Substitutions in a minibinder against ribosomal RNA large subunit methyltransferase H

The target was ribosomal RNA large subunit methyltransferase H from Bacillota.

Target sequence: MKINIVAVGRLKEKFWEDAVKEYTKWLEKYCECRVIEIPDGRTPEAEGIEIKKKVSGCVIACDVQGKLISSEDLADMIDKKASAGKSELTFLIGGSEGLSAEVKNLAEEKISFGRATFPHRMMRAILCEQIYRAFTILHHTPYHK

Starting binder sequence: SPANKGIKLTPEQVDAQTDKQIRALTFAFKKAKKRAEEEGDPAPLLSFYKYADELVENAPKNEMEQLAEEIEKAIKKVMQ

In silico complex, binder last:
């Protein structure tokens, strides 16, 4: 299974770089994982043009107004997409102003981990951890309670 | 105010949201601590402290205070 994480902006802090790098290393146990950075643009629409060049497979947008999901919900979603023959998933994280409407309409799923705005660099770490947690649920590995 | 009517979370959803944030910060702290210990230099921890301090204003409370105490302790240990 292939998991792409397409995220706007650079991780400026070494502690976020190290955190994301370790979660993606853990993910290698379960999937082929790639993190693709999109440069910050002047607008979400400008960023959306570049995002569209990098998406492949089933597109899942992280959007604060998306469906609020638990870790079990994310695990179920990943499992159902794989069982339907969708072996490549692309998760999208926007910049500080979020994803454009065009990019959100491109997505097959729109999900949320909470209604509060997380700092977008923290959101990348949260997403990586939640995807890893979802795989541990599917594989019955003792990480999730 | 009508602007706030569309945002409702259950207490459980608020707790789950906060938990994800604290988990991410704790993991990032461990990375900053590892760098500081390996380099014999508190700079990675001071950088993390400044970042986390800004977030305390937005999320009160026990877990953030505990995190701040752990950061200060780790800085002191590296400075020895």
């Amino acid at each position: 299974m292939k998991i792409n994480i397409v995220a706007v902006g650079r991780l400026k802090e070494k502690f976020w770089e190290d955190a994301v790098k370790e979660y993606t290393k853990w993910l290698e146990k379960y999937c082929e994982c790639r993190v693709i950075e999109i440069p910050d643009g002047r607008t979400p629409e400008a960023e959306g043009i570049e995002i569209k060049k990098k998406v492949s497979g089933c597109v899942i947008a992280c959007d604060v107004q998306g469906k609020l999901i638990s870790s079990e919900d994310l695990a179920d979603m990943i499992d159902k997409k794989a069982s339907a023959g969708k072996s490549e998933l692309t998760f999208l994280i926007g910049g500080s102003e979020g994803l454009s409407a065009e990019v959100k309409n491109l997505a097959e799923e729109k999900i949320s981990f909470g209604r509060a705005t997380f700092p977008h660099r923290m959101m990348r770490a949260i997403l990586c951890e939640q995807i890893y947690r979802a795989f541990t649920i599917l594989h019955h590995t003792p990480y999730h309670k | 105010s009508p602007a706030n009517k569309g945002i409702k979370l259950t207490p459980e959803q608020v707790d789950a949201q906060t938990d994800k944030q604290i988990r991410a910060l704790t993991f990032a702290f461990k990375k900053a601590k590892k760098r500081a210990e390996e380099e014999g230099d508190p700079a990675p921890l001071l950088s993390f402290y400044k970042y986390a301090d800004e977030l305390v204003e937005n999320a009160p409370k026990n877990e953030m205070e505990q995190l701040a105490e752990e950061i200060e302790k780790a800085i002191k240990k590296v400075m020895q």

Nothing was measured in the lab: the structures were computed, and each outcome was judged by how a prediction rated the interface.

The first design carried K31F. Lys31, in the binder's first helix, lay against target Asp18, Ala19 and Glu22 and formed a salt bridge with Glu22. The design came out about level with the start in the prediction and was not kept. Phe31 touched the same residues, and binder Ile7 gained contact with target Arg115. The ring's packing may have made up for the lost charge pair.

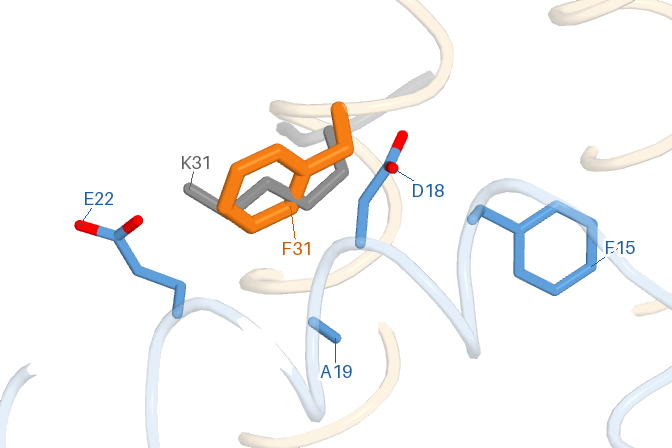
K31F beside target Phe15, Asp18, Ala19 and Glu22, with the old side chain in gray, the new one in orange and target residues in blue. Dashes in these pictures mark polar contacts in a single prediction; the text follows the consensus of the predictions, so the two can differ.

R35Q changed a residue one turn along the helix, where Arg35 touched target Lys14 and paired with target Asp18. By the score it was on a par with the start, which remained the running best. Gln35 still reached Lys14, suggesting that the salt bridge was dispensable. Binder Ala28 and Tyr51 lost contact with target Phe15, and Tyr51 lost its hydrogen bond to target Trp16.

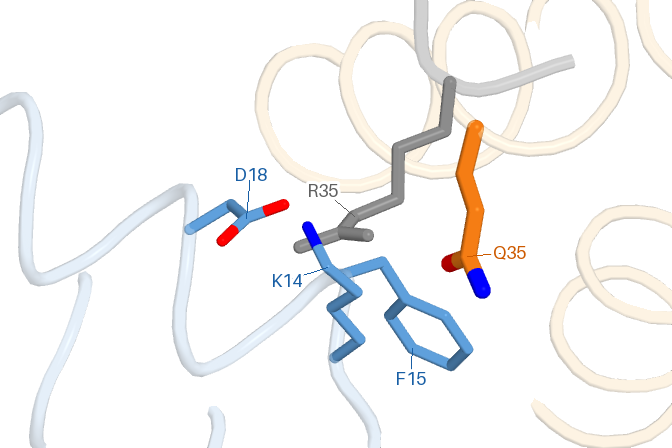
R35Q with target Lys14, Phe15 and Asp18.

F27L+F48W altered both helices. Binder Phe27 rested on target Ala19, Glu22, Tyr23 and Trp26, and binder Phe48 on target Phe15. The pair came out far behind in the prediction and was dropped. The binder could not be placed reliably. Leucine may have covered too little surface, or tryptophan may have needed too much room, but the effects could not be separated.

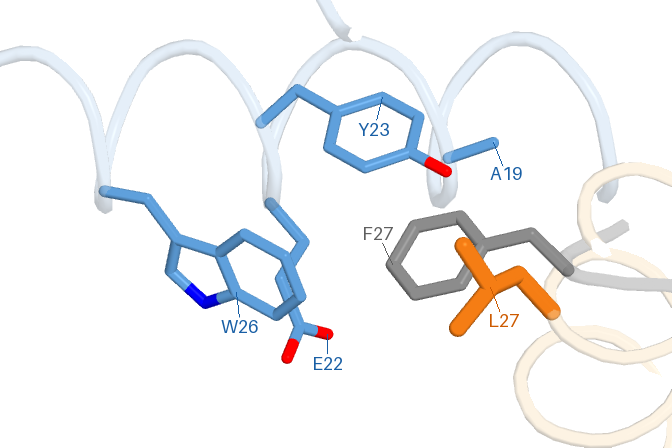
F27L, with the variant superimposed on the earlier pose, near target Ala19, Glu22, Tyr23 and Trp26.

F27D+R35N replaced the same ring on the Tyr23 and Trp26 patch of the target, along with the arginine that met target Lys14 and Asp18. This design was far inferior by the score, and its position on the target was uncertain. Aspartate would bring a negative charge against aromatic rings and near target Glu22, a plausible cost, although Asn35 may have contributed.

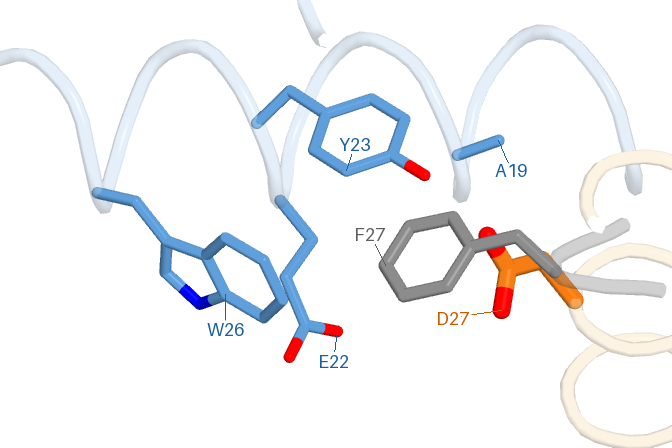
F27D, with the variant superimposed on the earlier pose, near target Ala19, Glu22, Tyr23 and Trp26.

In F27V+A28E, Phe27 was changed together with its neighbor Ala28, which sat against target Phe15 and Trp16. The prediction put the design far behind the start. The binder adopted another pose, in which neither new residue held a stable contact with the target. Shrinking one hydrophobic side chain while adding charge beside it probably spoiled this face of the helix, though neither substitution could be blamed alone.

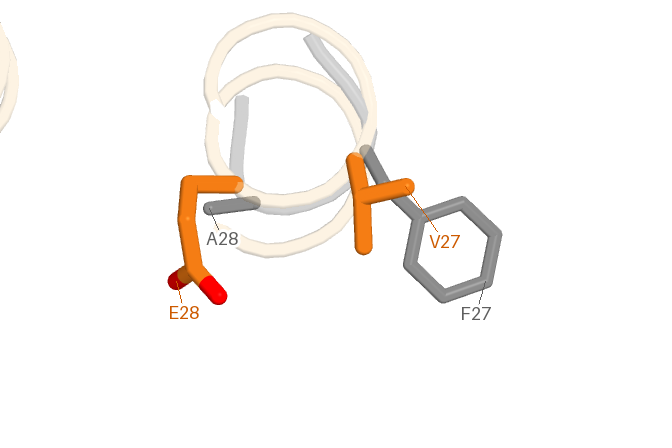
F27V+A28E, with the old binder superimposed on the new pose and no target residue near enough to be drawn.

R35A cut back the side chain that reached target Lys14 and Asp18. It was inferior by the score and was discarded. Ala35 made no lasting contact with the target. Since glutamine had been tolerated, the position appeared to need enough length to reach Lys14 more than it needed a positive charge.

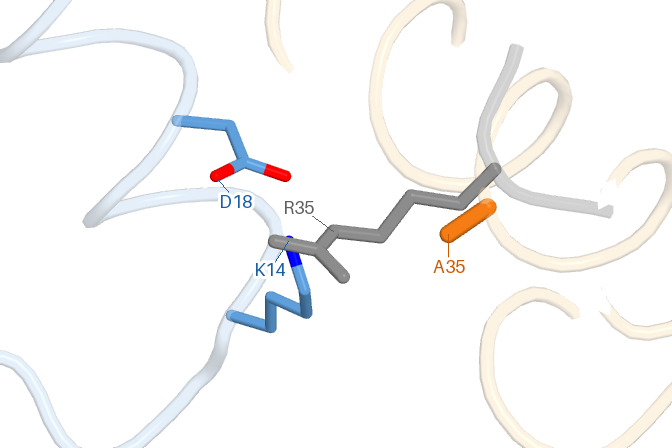
R35A with target Lys14 and Asp18.

A28L enlarged the binder's small side chain facing target Phe15 and Trp16. The design came out far behind in the prediction, leaving the start as the running best. No dependable pose was found. Leucine is hydrophobic enough for aromatic neighbors, so size was the likely problem: alanine presumably let the helix lie close to those rings.

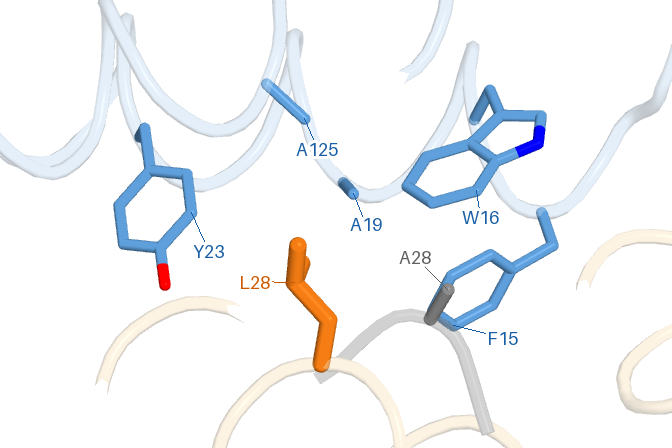
A28L with target Phe15, Trp16, Ala19, Tyr23 and Ala125.

A32G removed a methyl group in the first helix that only grazed target Phe15. By the score, the design was inferior to the start and was not retained. Gly32 remained at the edge of Phe15, while binder Tyr51 lost its hydrogen bond to target Trp16. That bond had also vanished without penalty in R35Q, so glycine's tendency to loosen a helix was perhaps the better explanation.

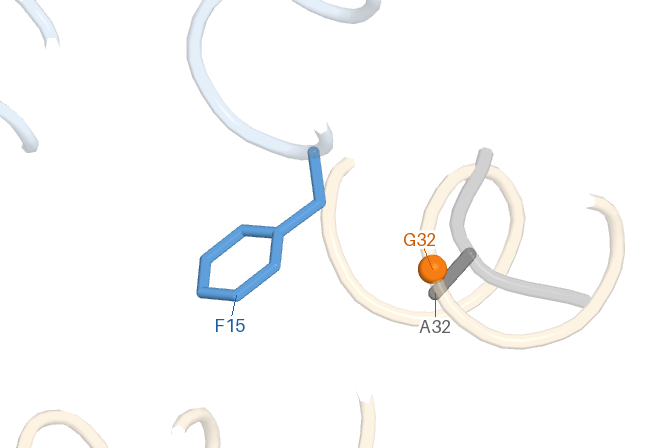
A32G with target Phe15.

F27I changed only the binder ring that spanned target Ala19, Glu22, Tyr23 and Trp26. It came out far behind in the prediction and was set aside. Ile27 kept Glu22 and Tyr23 but reached neither Ala19 nor Trp26. Binder Lys31 also lost target Ala19, and the Tyr51 hydrogen bond disappeared. This isolated substitution suggested that the patch needed a broad, flat ring, consistent with the earlier designs carrying leucine, aspartate or valine there.

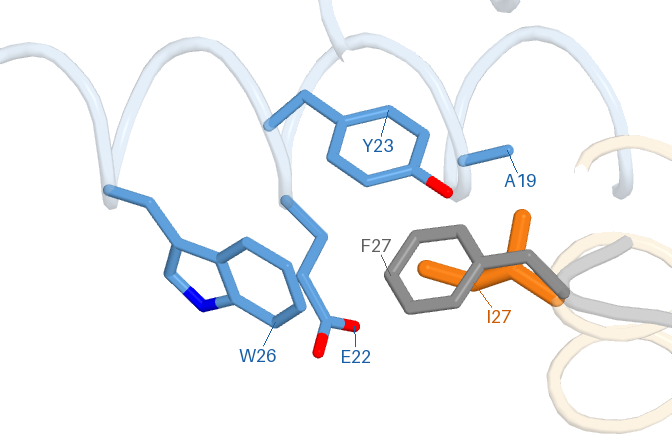
F27I with target Ala19, Glu22, Tyr23 and Trp26.

A32K+S47F enlarged binder Ala32 in the first helix and Ser47 in the second, both of which had only brushed target Phe15. The combination was far inferior by the score and was dropped. The model could not settle on a trustworthy arrangement. Crowding around Phe15 was a possible cause, but it could not be assigned to either residue.

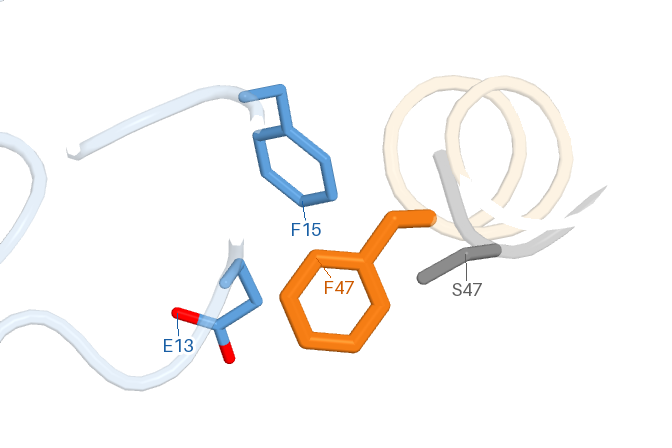
S47F, with the variant superimposed on the earlier pose, near target Glu13 and Phe15.

A24V+Y51R changed binder Ala24, which touched target Trp16, and Tyr51 in the second helix, which lay against target Glu13, Phe15 and Trp16 and hydrogen-bonded to Trp16. The prediction showed little change, so the start stayed the running best. Val24 extended its contacts to target Tyr23, Ala125 and Ile126. Arg51 kept Phe15 and formed a salt bridge with Glu13, but left Trp16 and approached the like-charged target Arg121. Binder Arg23 and Leu55 gained contact with target Arg133 and Met122, respectively. Gains and losses may have cancelled.

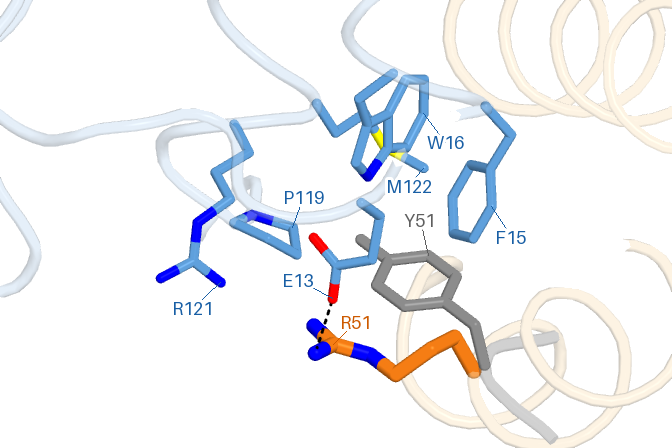
Y51R with target Glu13, Phe15, Trp16, Pro119, Arg121 and Met122.

S47E+Y51F replaced the serine at the fringe of target Phe15 and removed the hydroxyl from the tyrosine contacting target Glu13, Phe15 and Trp16. The design came out ahead in the prediction and became the running best. Glu47 lay against Glu13 and Phe15 and hydrogen-bonded to the backbone of target Lys14. Phe51 gave up Glu13 and the hydrogen bond, kept Phe15 and Trp16, and added target Pro119, Arg121 and Met122. Binder Leu25 lost contact with Trp16. A nonpolar ring may have suited this largely hydrophobic pocket while glutamate secured its rim, but the credit belonged to the pair.

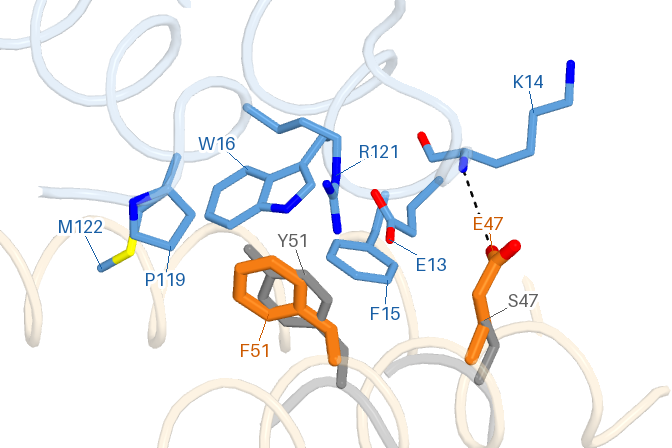
S47E+Y51F with target Glu13, Lys14, Phe15, Trp16, Pro119, Arg121 and Met122.

On that background, A28P+A32E replaced binder Ala28, against target Phe15 and Trp16, and Ala32, which now rested on Phe15. The result was far inferior by the score and was not kept. The binder shifted, leaving Pro28 on target Ala19 and Glu32 near the like-charged target Asp18. Binder Gln13 lost target Leu68, and binder Lys20 lost target Ile126 and Gln130. Helix distortion by proline and charge repulsion could both have contributed.

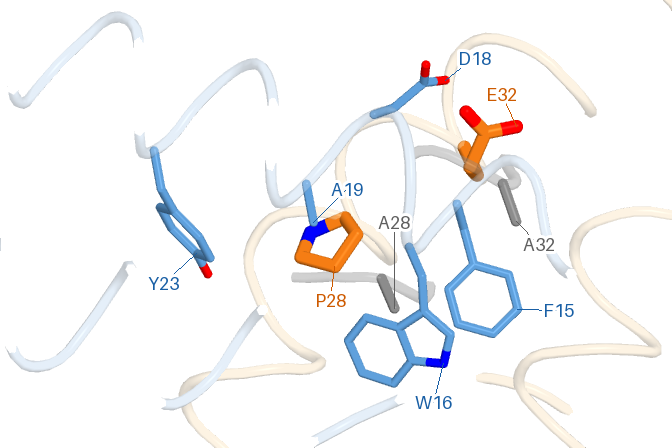
A28P+A32E with target Phe15, Trp16, Asp18, Ala19 and Tyr23.

I7V+Q21A shortened binder Ile7, a loop residue in marginal contact with target Arg115, and Gln21, which met target Phe118 and Met122 from the first helix. This design was superior by the score, and both substitutions were carried forward. Val7 stayed marginal, and Ala21 kept only Phe118. However, binder Asn62 now touched target Thr117 and formed a backbone-to-backbone hydrogen bond with it, while binder Met64 reached Phe118. Removing the glutamine may have let the binder close around this target loop, although Val7 was not tested separately.

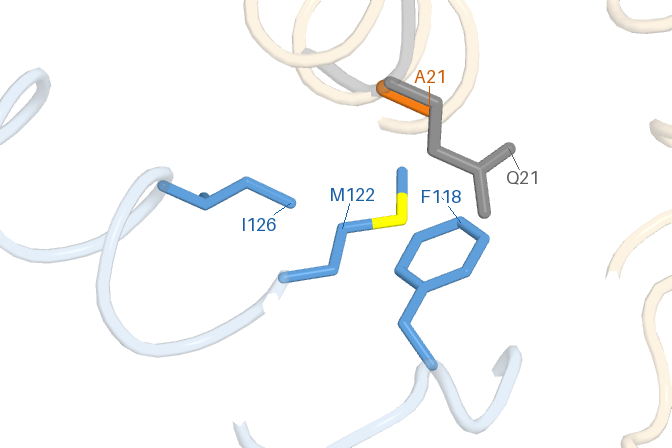
Q21A with target Phe118, Met122 and Ile126.

E63M changed a binder loop residue that lightly touched target Arg115 and Ala116. It came out ahead in the prediction and became the new running best. Met63 settled against target Phe118, and binder Ala3 and Asn4 met target Thr117, with Asn4 hydrogen-bonding to its backbone. The Asn62 hydrogen bond was lost, as were contacts of binder Arg23 with target Glu129 and binder Ala24 with target Ile126. A flexible, nonpolar methionine probably suited the Phe118 ring better than a carboxylate did.

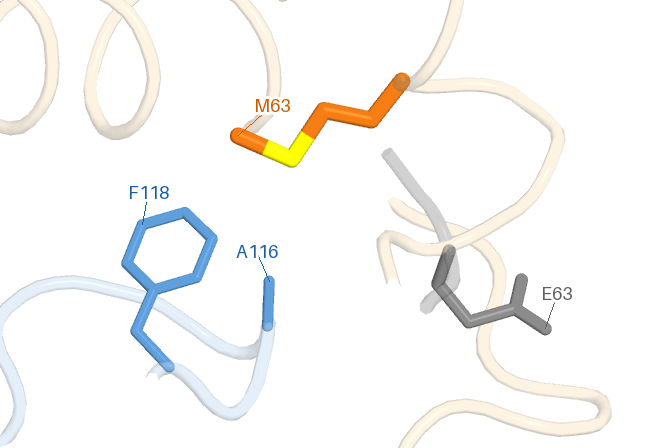
E63M, with the old binder superimposed on the new pose, near target Ala116 and Phe118.

Q13R replaced the glutamine early in the binder's first helix that rested on target Leu68. By the score it was far inferior to the running best and was discarded. Arg13 found no consistent partner, and binder Ala3 and Asn4 lost their contacts with target Thr117, including the hydrogen bond. A longer, positive side chain may have been unwelcome beside the hydrophobic Leu68 and near target Arg115.

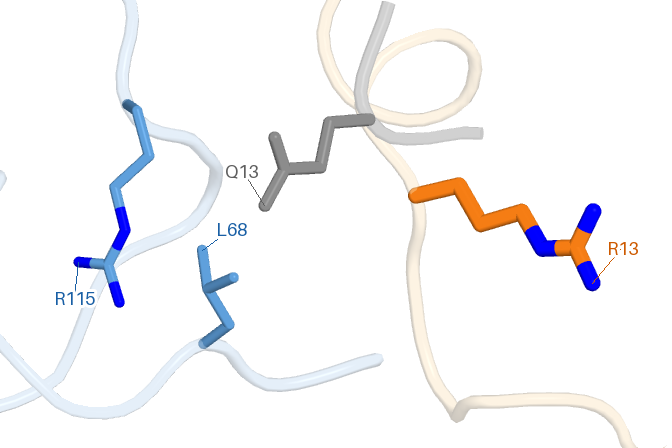
Q13R with target Leu68 and Arg115.

A3E+F51W changed binder Ala3, in the loop touching target Thr117, and Phe51, which lay among target Phe15, Trp16, Pro119, Arg121 and Met122. The prediction placed it far behind the running best. Glu3 only skimmed Thr117. Trp51 kept most of the pocket and hydrogen-bonded to target Glu13 but lost Arg121. Binder Gln13 also lost target Leu68, and binder Ala21 lost target Phe118. The larger ring may have displaced the binder, or the glutamate may have disturbed the loop contact.

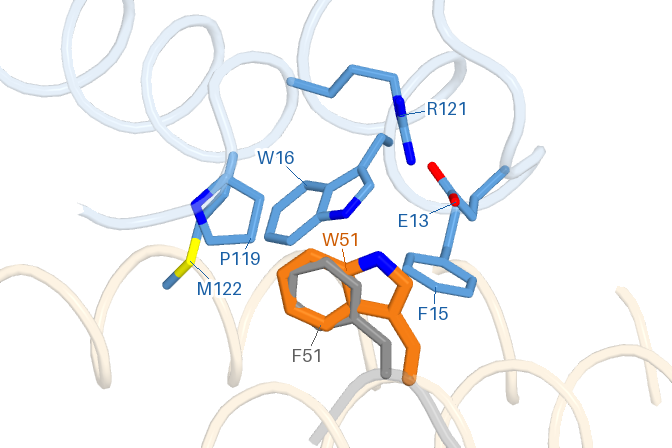
F51W with target Glu13, Phe15, Trp16, Pro119, Arg121 and Met122.

The best design overall carried I7V+Q21A+S47E+Y51F+E63M. It was far superior to the start by the score, and its interface was predicted with confidence.

Final binder sequence: SPANKGVKLTPEQVDAQTDKAIRALTFAFKKAKKRAEEEGDPAPLLEFYKFADELVENAPKNMMEQLAEEIEKAIKKVMQ

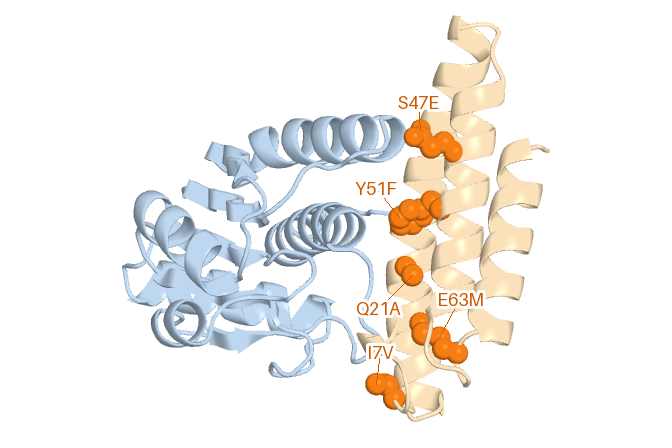
The whole final complex, with the target in pale blue, the binder in pale orange and side chains that differ from the start as orange spheres.

The predictions favored a binder that covered the target's aromatic surfaces with closely fitted side chains. Target Tyr23 and Trp26 called for phenylalanine at binder position 27. Target Phe15 and Trp16 were best met by alanine at 28 and 32 and by Phe51 paired with Glu47, with Phe48 also resting on Phe15. At the target loop around Phe118, the favored residues were a small Ala21, introduced with Val7, and a nonpolar Met63. Binder Gln17 and Asn4, never varied, hydrogen-bonded to that loop's backbone, and neutral Gln13 suited target Leu68. The salt bridges at binder positions 31 and 35 were individually replaceable, provided the new side chain still reached the target.

The predictions disfavored smaller, nonaromatic residues at 27, added bulk at 28, glycine at 32, alanine at 35 and arginine at 13. Proline or glutamate at 28, charged residues at 32, phenylalanine at 47, tryptophan at 48 or 51 and glutamate at 3 appeared only in combinations that came out far behind, so they warranted caution on weaker evidence.